# Mutations in a nanobody designed against a co-chaperone DjlA N-terminal domain-containing protein

Target, from Alphaproteobacteria: MPSPVQDALIELMIVAASSDTTMTERELARIESLVGRLPVFEDFDMHRIAEVANACADKINGNGGFEEVVEAAIAAVPQKLQDTAYSLAVEVIASDLHTSQEELRFLEFMRDHLRLDRLTTAAIETAARARHRRLPDTLTQG

Starting nanobody, numbered sequentially along the chain: DVQLQASGGGSVQAGGSLRLSCVASQNIFSLYAMGWYRQVPGSQRERVALIGVDRIKYAGSVEGRFTISRDNAKNSIYLQMNNLKPEDSAVYYCRAYTTDSYWGQGTQVTVSS

Computed backbone of the complex, before any changes:
Amino acid sequence: MPSPVQDALIELMIVAASSDTTMTERELARIESLVGRLPVFEDFDMHRIAEVANACADKINGNGGFEEVVEAAIAAVPQKLQDTAYSLAVEVIASDLHTSQEELRFLEFMRDHLRLDRLTTAAIETAARARHRRLPDTLTQG
Amino acid sequence: DVQLQASGGGSVQAGGSLRLSCVASQNIFSLYAMGWYRQVPGSQRERVALIGVDRIKYAGSVEGRFTISRDNAKNSIYLQMNNLKPEDSAVYYCRAYTTDSYWGQGTQVTVSS
Repeated sequence: MPSPVQDALIELMIVAASSDTTMTERELARIESLVGRLPVFEDFDMHRIAEVANACADKINGNGGFEEVVEAAIAAVPQKLQDTAYSLAVEVIASDLHTSQEELRFLEFMRDHLRLDRLTTAAIETAARARHRRLPDTLTQG
Repeated sequence: DVQLQASGGGSVQAGGSLRLSCVASQNIFSLYAMGWYRQVPGSQRERVALIGVDRIKYAGSVEGRFTISRDNAKNSIYLQMNNLKPEDSAVYYCRAYTTDSYWGQGTQVTVSS
């Protein structure tokens, strides 16, 4: 039986990746990488990522738009995994070179609906920014 | 595939109460978010209540009057509707937020003034 928590976490990453446009092949590969190596996804069938993505798109198009889908996904995540949920969404967004206004609004929407304090969300954001820095031009010009 | 069966609708005078039930064909309620929706003809469905693992959310128009609950042993969710108003008249649906999101058959609630 599929785990609804794992599906919900994947849905949140999918919405994060597609908040401003259709999800790209690069963004899907990034989600696959996270699902393939993080302990929260142990035993998740990788072939189901496309299934979850298609169902997510159908839900967004069918009823209430992306806000209802995101609220339901967050509601399926237990309190002890809400920092994980936020971290995954931030990771997907932070690995893009340019964070869009839509992506920033999505993270704000998540913060408004998750039960996380500002120290925790700020720490997650800061850590993601640190991991995704590129070398400065002065260090690559030799 | 999840099959959902909603029941408990009926006619009631304004100020009255009704309790809706939704039974799932599979034991999924402990693992998924579930919701109650309502729809009047010609309008989009409106979510009135959401119940998840650790949280419950209500539409502003029903907050304080409606209570969603879950009984995992019976694979059921409920919607207790108190202080009903004519504008609460609608077909009510339950929904499971599974990967293949499924709607129950609706149950009619009619509130007369």

All structures and effects on binding are computed by a prediction model, not measured.

## V53L + T99P

V53L + T99P is strongly disfavored by the calculation. In the starting design, CDR2's V53 makes a backbone hydrogen bond with target A75 and rests against A76 and P78, while CDR3's T99 hydrogen-bonds to target D7 and touches V52. The variant has no reliable pose. Proline may distort CDR3, but either mutation could be responsible.

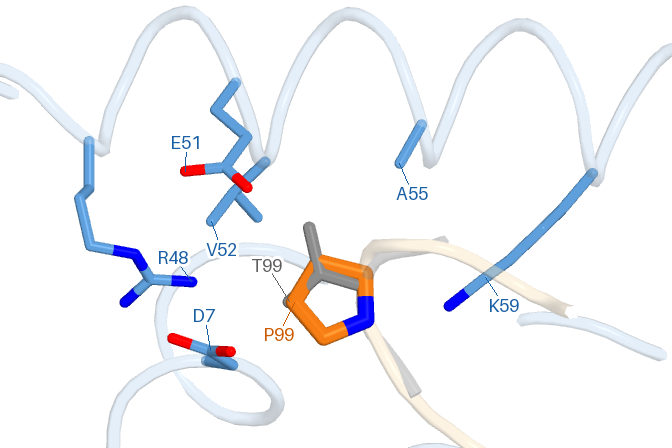
T99P near target D7, V52 and K59, with the old side chain gray, the new one orange and target residues blue. In every panel, a dashed line is a polar contact in that particular model; the text counts only contacts that most of the models share.

## G52L + R95W

This pair is predicted to weaken binding greatly. Binder G52 only grazes target A75, and R95 in CDR3 lightly touches target K59, N63 and E68. The model cannot place the variant with confidence, perhaps because one or both larger side chains lack room.

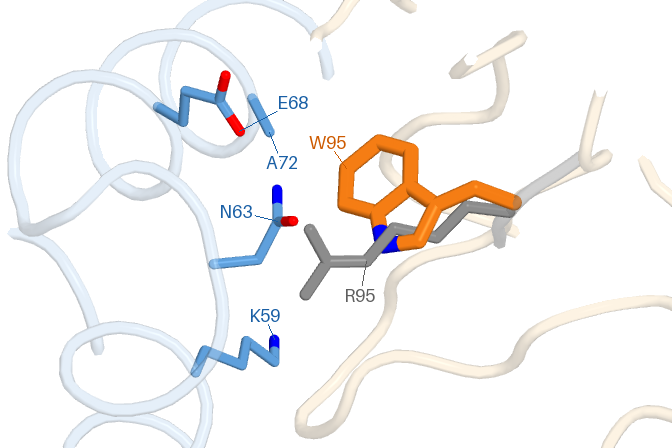
R95W laid onto the earlier pose, near target K59, N63, E68 and A72.

## V53Y + T98W

V53Y + T98W is far inferior by the score. Large aromatics replace the valine beside target A76 and P78 and the threonine whose backbone bonds to target K59. Bulk could disrupt either close approach, although no dependable pose emerges to show this.

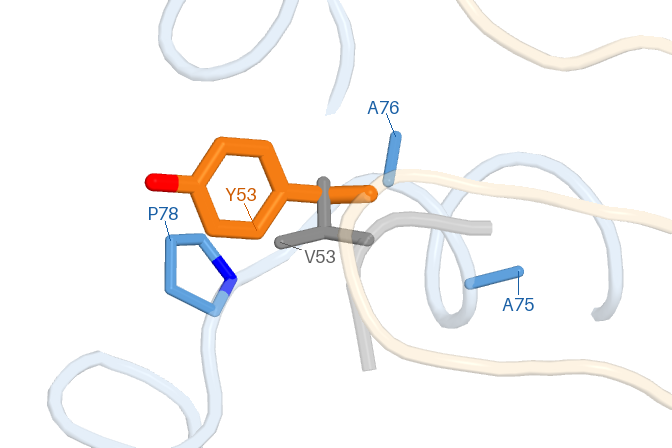
V53Y beside target A75, A76 and P78.

## Y97G + T98Q

The calculation strongly disfavors this CDR3 pair, and its placement is uncertain. Glycine removes the ring that covers target A72 and may loosen the loop, while glutamine changes the residue bonded to target K59. Their effects cannot be separated.

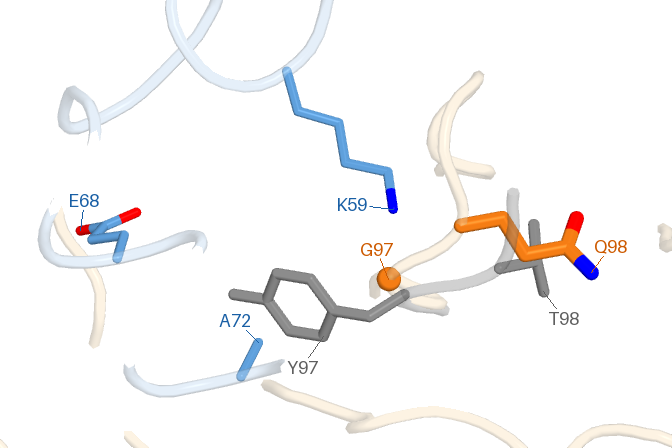
Y97G + T98Q laid onto the earlier pose, near target K59, E68 and A72.

## T99V + D100Y

This design is predicted to bind much more tightly and becomes the best design so far. Binder D100 sat near target E51, a like charge. Y100 instead hydrogen-bonds to E51 and lies against it and A55. V99 gives up threonine's bond to target D7, keeps the V52 contact and gains a backbone bond to K59. In CDR1, Y32 also picks up contacts with target D7 and A8.

Replacing repulsion with a hydrogen bond plausibly helps, as may a nonpolar residue beside target V52, but the credit belongs to the pair.

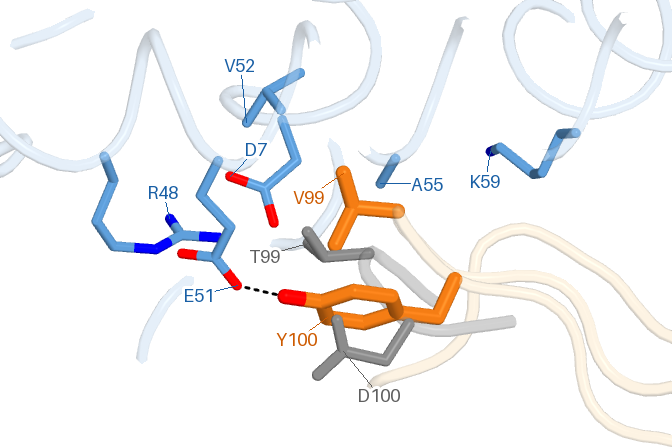
T99V + D100Y near target D7, E51, V52, A55 and K59.

## N27I + K57Y

Against the new best, N27I + K57Y is computed to be highly unfavorable. Binder K57 formed a salt bridge with target E71 and a hydrogen bond to H113. Y57 touches both but makes neither bond. I27 loses asparagine's faint contact with target M1, and Y32 loses its hold on D7 and A8. The lost polar interactions probably outweigh the packing gained by binder L31, R47 and L50.

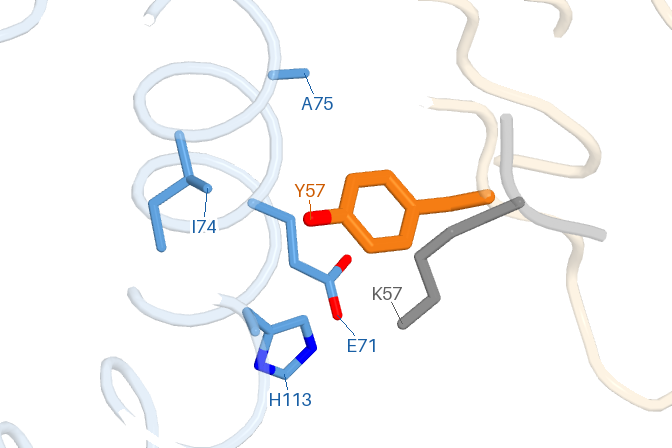
K57Y near target E71, I74, A75 and H113.

## L31F + R55Q

L31F + R55Q is favored by the calculation, and both mutations are carried forward. F31, like the leucine, merely brushes target P4. Binder R55 lay against target A75 and H113 and bonded to the H113 backbone, whereas Q55 only skims I74, Q82 and H113. Y32 gains packing against target E11.

These contacts do not readily explain the gain. Relief of repulsion is possible, since R55 was close to target R115 in the starting design.

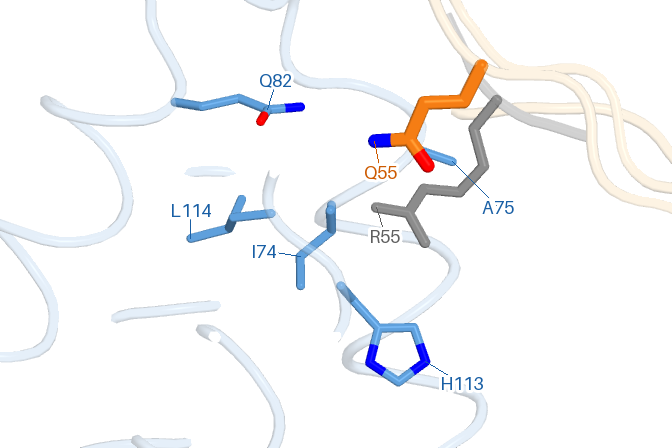
R55Q near target I74, A75, Q82 and H113.

## L50W + K57V

These CDR2 mutations are predicted to weaken binding sharply, and they yield no trustworthy pose. Valine cannot keep K57's salt bridge to target E71, and tryptophan may crowd a site where L50 just reaches target E71 and A75.

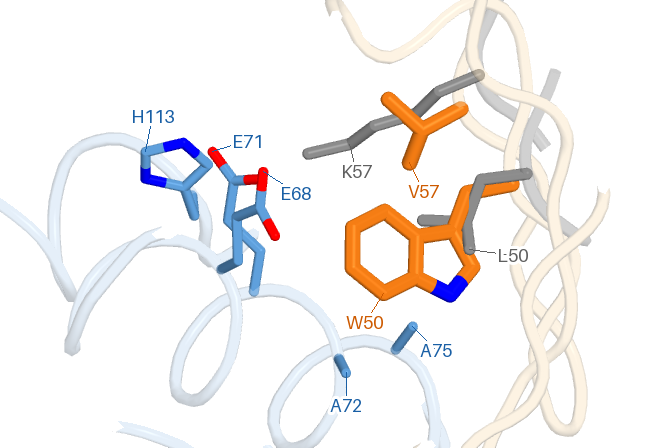
L50W + K57V near target E68, E71, A72, A75 and H113.

## Y32L + Y97F

Superior by the score, this becomes the best design so far. Binder Y32 spread across target P4, D7, A8, E11, A72, A73 and A76, with a hydrogen bond to E11. L32 keeps only the nonpolar P4, A8 and A76, and F97 covers A72 as tyrosine did. Elsewhere, binder A33 now meets target A72, L50 meets E71 and V99 meets A55.

Smaller, less polar side chains may let the nanobody settle better against these alanine-rich helices, despite the lost hydrogen bond.

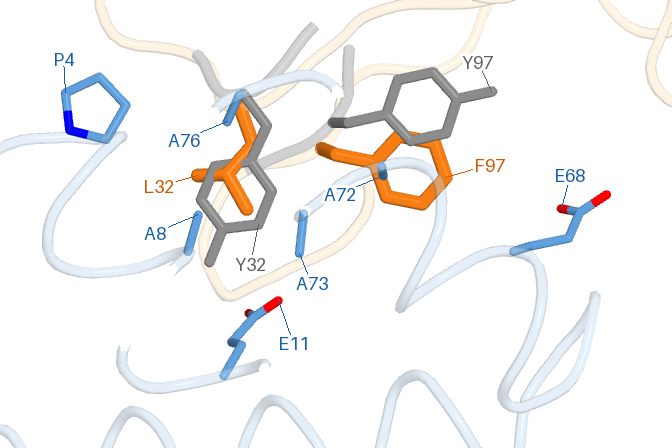
Y32L + Y97F near target P4, A8, E11, A72 and A76.

## L32Y + T98E

This design is predicted to bind more weakly. Y32 recovers its broad contacts and its bond to target E11, but binder L50 and V99 lose their packing on target E71 and A55. E98 keeps the backbone bond to target K59 without adding a salt bridge. The reversal fits a preference for leucine at 32, although glutamate may share the cost.

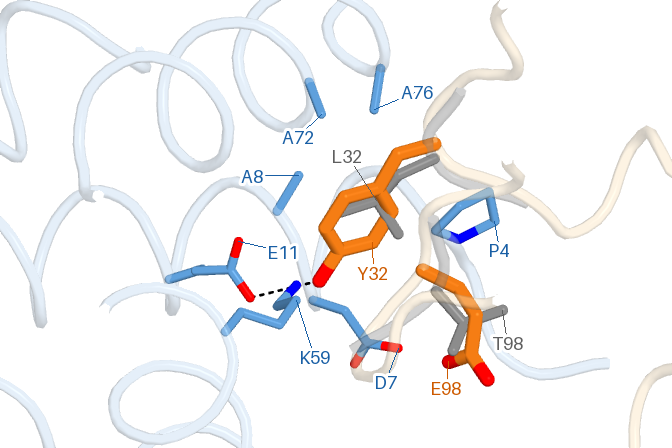
L32Y + T98E near target P4, A8, E11, K59 and A76.

## V53I + Y100T

V53I + Y100T is computed to be very unfavorable. I53 preserves most of valine's contacts, losing only target V77. T100, however, no longer engages target E51 and only grazes A55 and K59, while binder V99 loses target V52. A new bond from binder R95 to the target N63 backbone does not compensate. Losing tyrosine's reach seems the likelier cause.

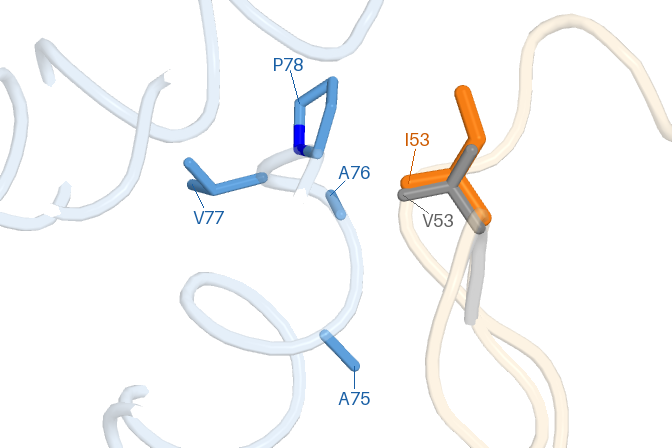
V53I beside target A75, A76, V77 and P78.

## L32N + F97Y

The score ranks this design far inferior. N32 retains target P4 but loses A8 and A76, and Y97 still covers A72. Binder A33, L50 and V53 lose contact with target A72, E71 and V77, respectively, although CDR2 gains contacts with target A75, Q79 and R115. Polar asparagine probably suits the nonpolar patch poorly, and the restored hydroxyl at 97 may also matter.

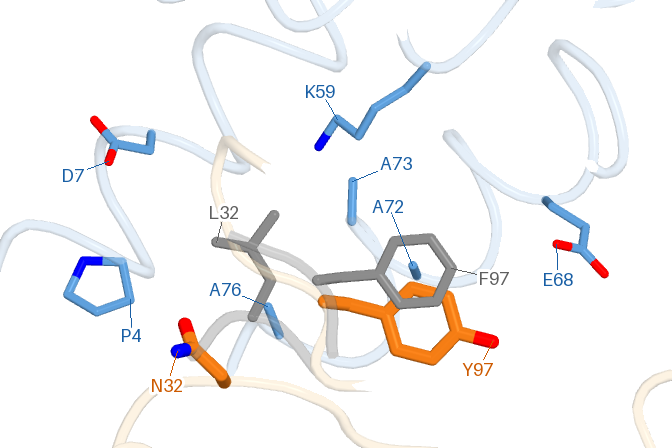
L32N + F97Y near target P4, A72, A73 and A76.

## L50V + V99T

Binding is predicted to be much weaker, with no well-defined pose. Valine shortens the side chain resting on target E71, and threonine returns a hydroxyl to the position touching target D7, V52 and A55. The starting design accommodated T99, so threonine alone need not prevent docking.

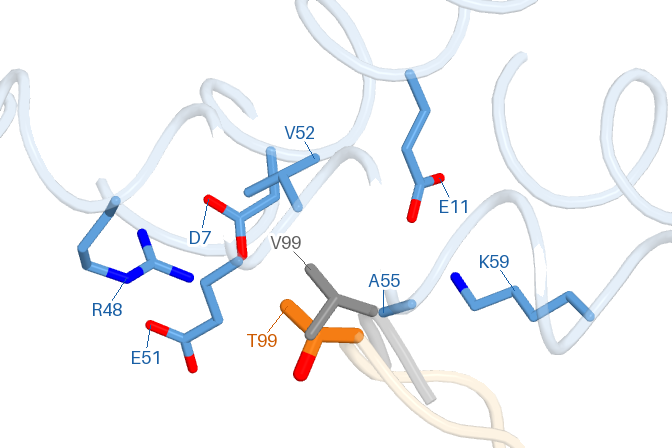
V99T near target D7, V52, A55 and K59.

## K57N + T98E

This pair is strongly disfavored by the calculation, and the model finds no convincing placement. Binder K57 now only brushes target H113, so its contacts do not explain the loss. E98 previously kept a pose and its bond to target K59, which casts suspicion on N57 or the combination. Both mutations make the binder more negative, possibly a poor match for target E68 and E71.

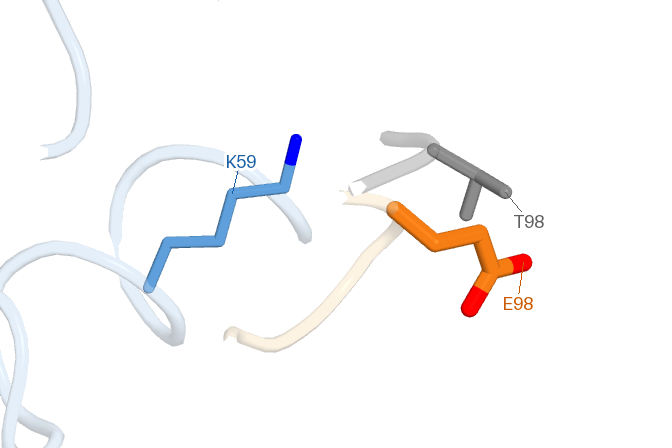
T98E beside target K59.

## A33L + D54G

A33L + D54G is computed to be markedly unfavorable and leaves the pose unresolved. Leucine may be too large where binder A33 meets target A72, while glycine removes the D54 side chain that hydrogen-bonds to the target Q79 backbone.

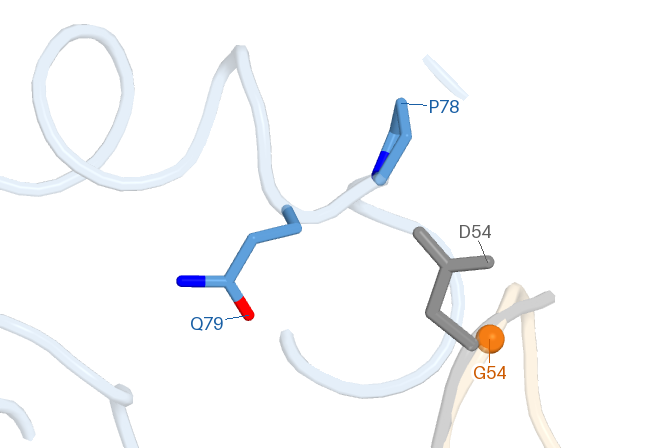
D54G laid onto the earlier pose, near target P78 and Q79.

## The best design and what the target favors

The best design overall carries L31F + Y32L + R55Q + Y97F + T99V + D100Y. It has a confidently modelled interface and is predicted to bind much more tightly than the start.

Final sequence: DVQLQASGGGSVQAGGSLRLSCVASQNIFSFLAMGWYRQVPGSQRERVALIGVDQIKYAGSVEGRFTISRDNAKNSIYLQMNNLKPEDSAVYYCRAFTVYSYWGQGTQVTVSS

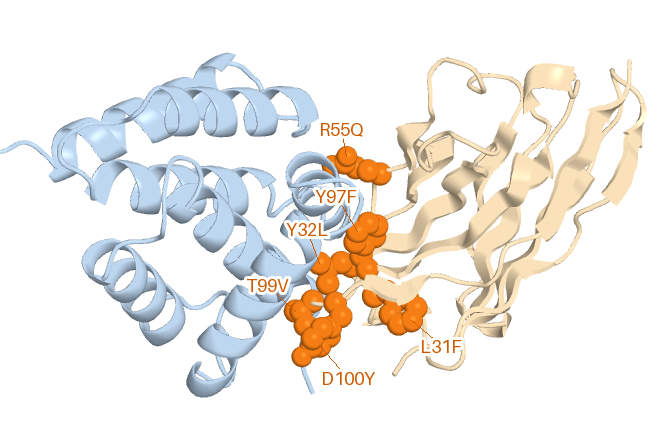
The whole final complex, with the target pale blue, the binder pale orange and side chains that differ from the start as orange spheres.

Because mutations were paired, preferences at single positions remain inferences. The predictions favor nonpolar side chains over the target's small helical residues: binder L32 on P4, A8 and A76, A33 and F97 on A72, and V99 on V52 and A55. Binder Y100 supplies both a ring for target A55 and a hydrogen bond for E51.

Polar contacts surround this packing. Framework Y37 and CDR3's R95 engage target E68, while framework R47 pairs with E71, against which L50 rests. The backbones of binder T98 and V99 bond to target K59, and S101 lies against it. In CDR2, compact V53 bonds through its backbone to target A75, and D54 holds the Q79 backbone.

The predictions also favor keeping binder K57, since every design replacing it fares much worse, and they accept neutral glutamine at 55. They argue against an acidic residue facing target E51, a short side chain at 100, polar residues at 32, and added bulk at binder positions 33, 50, 52, 53, 95 and 98.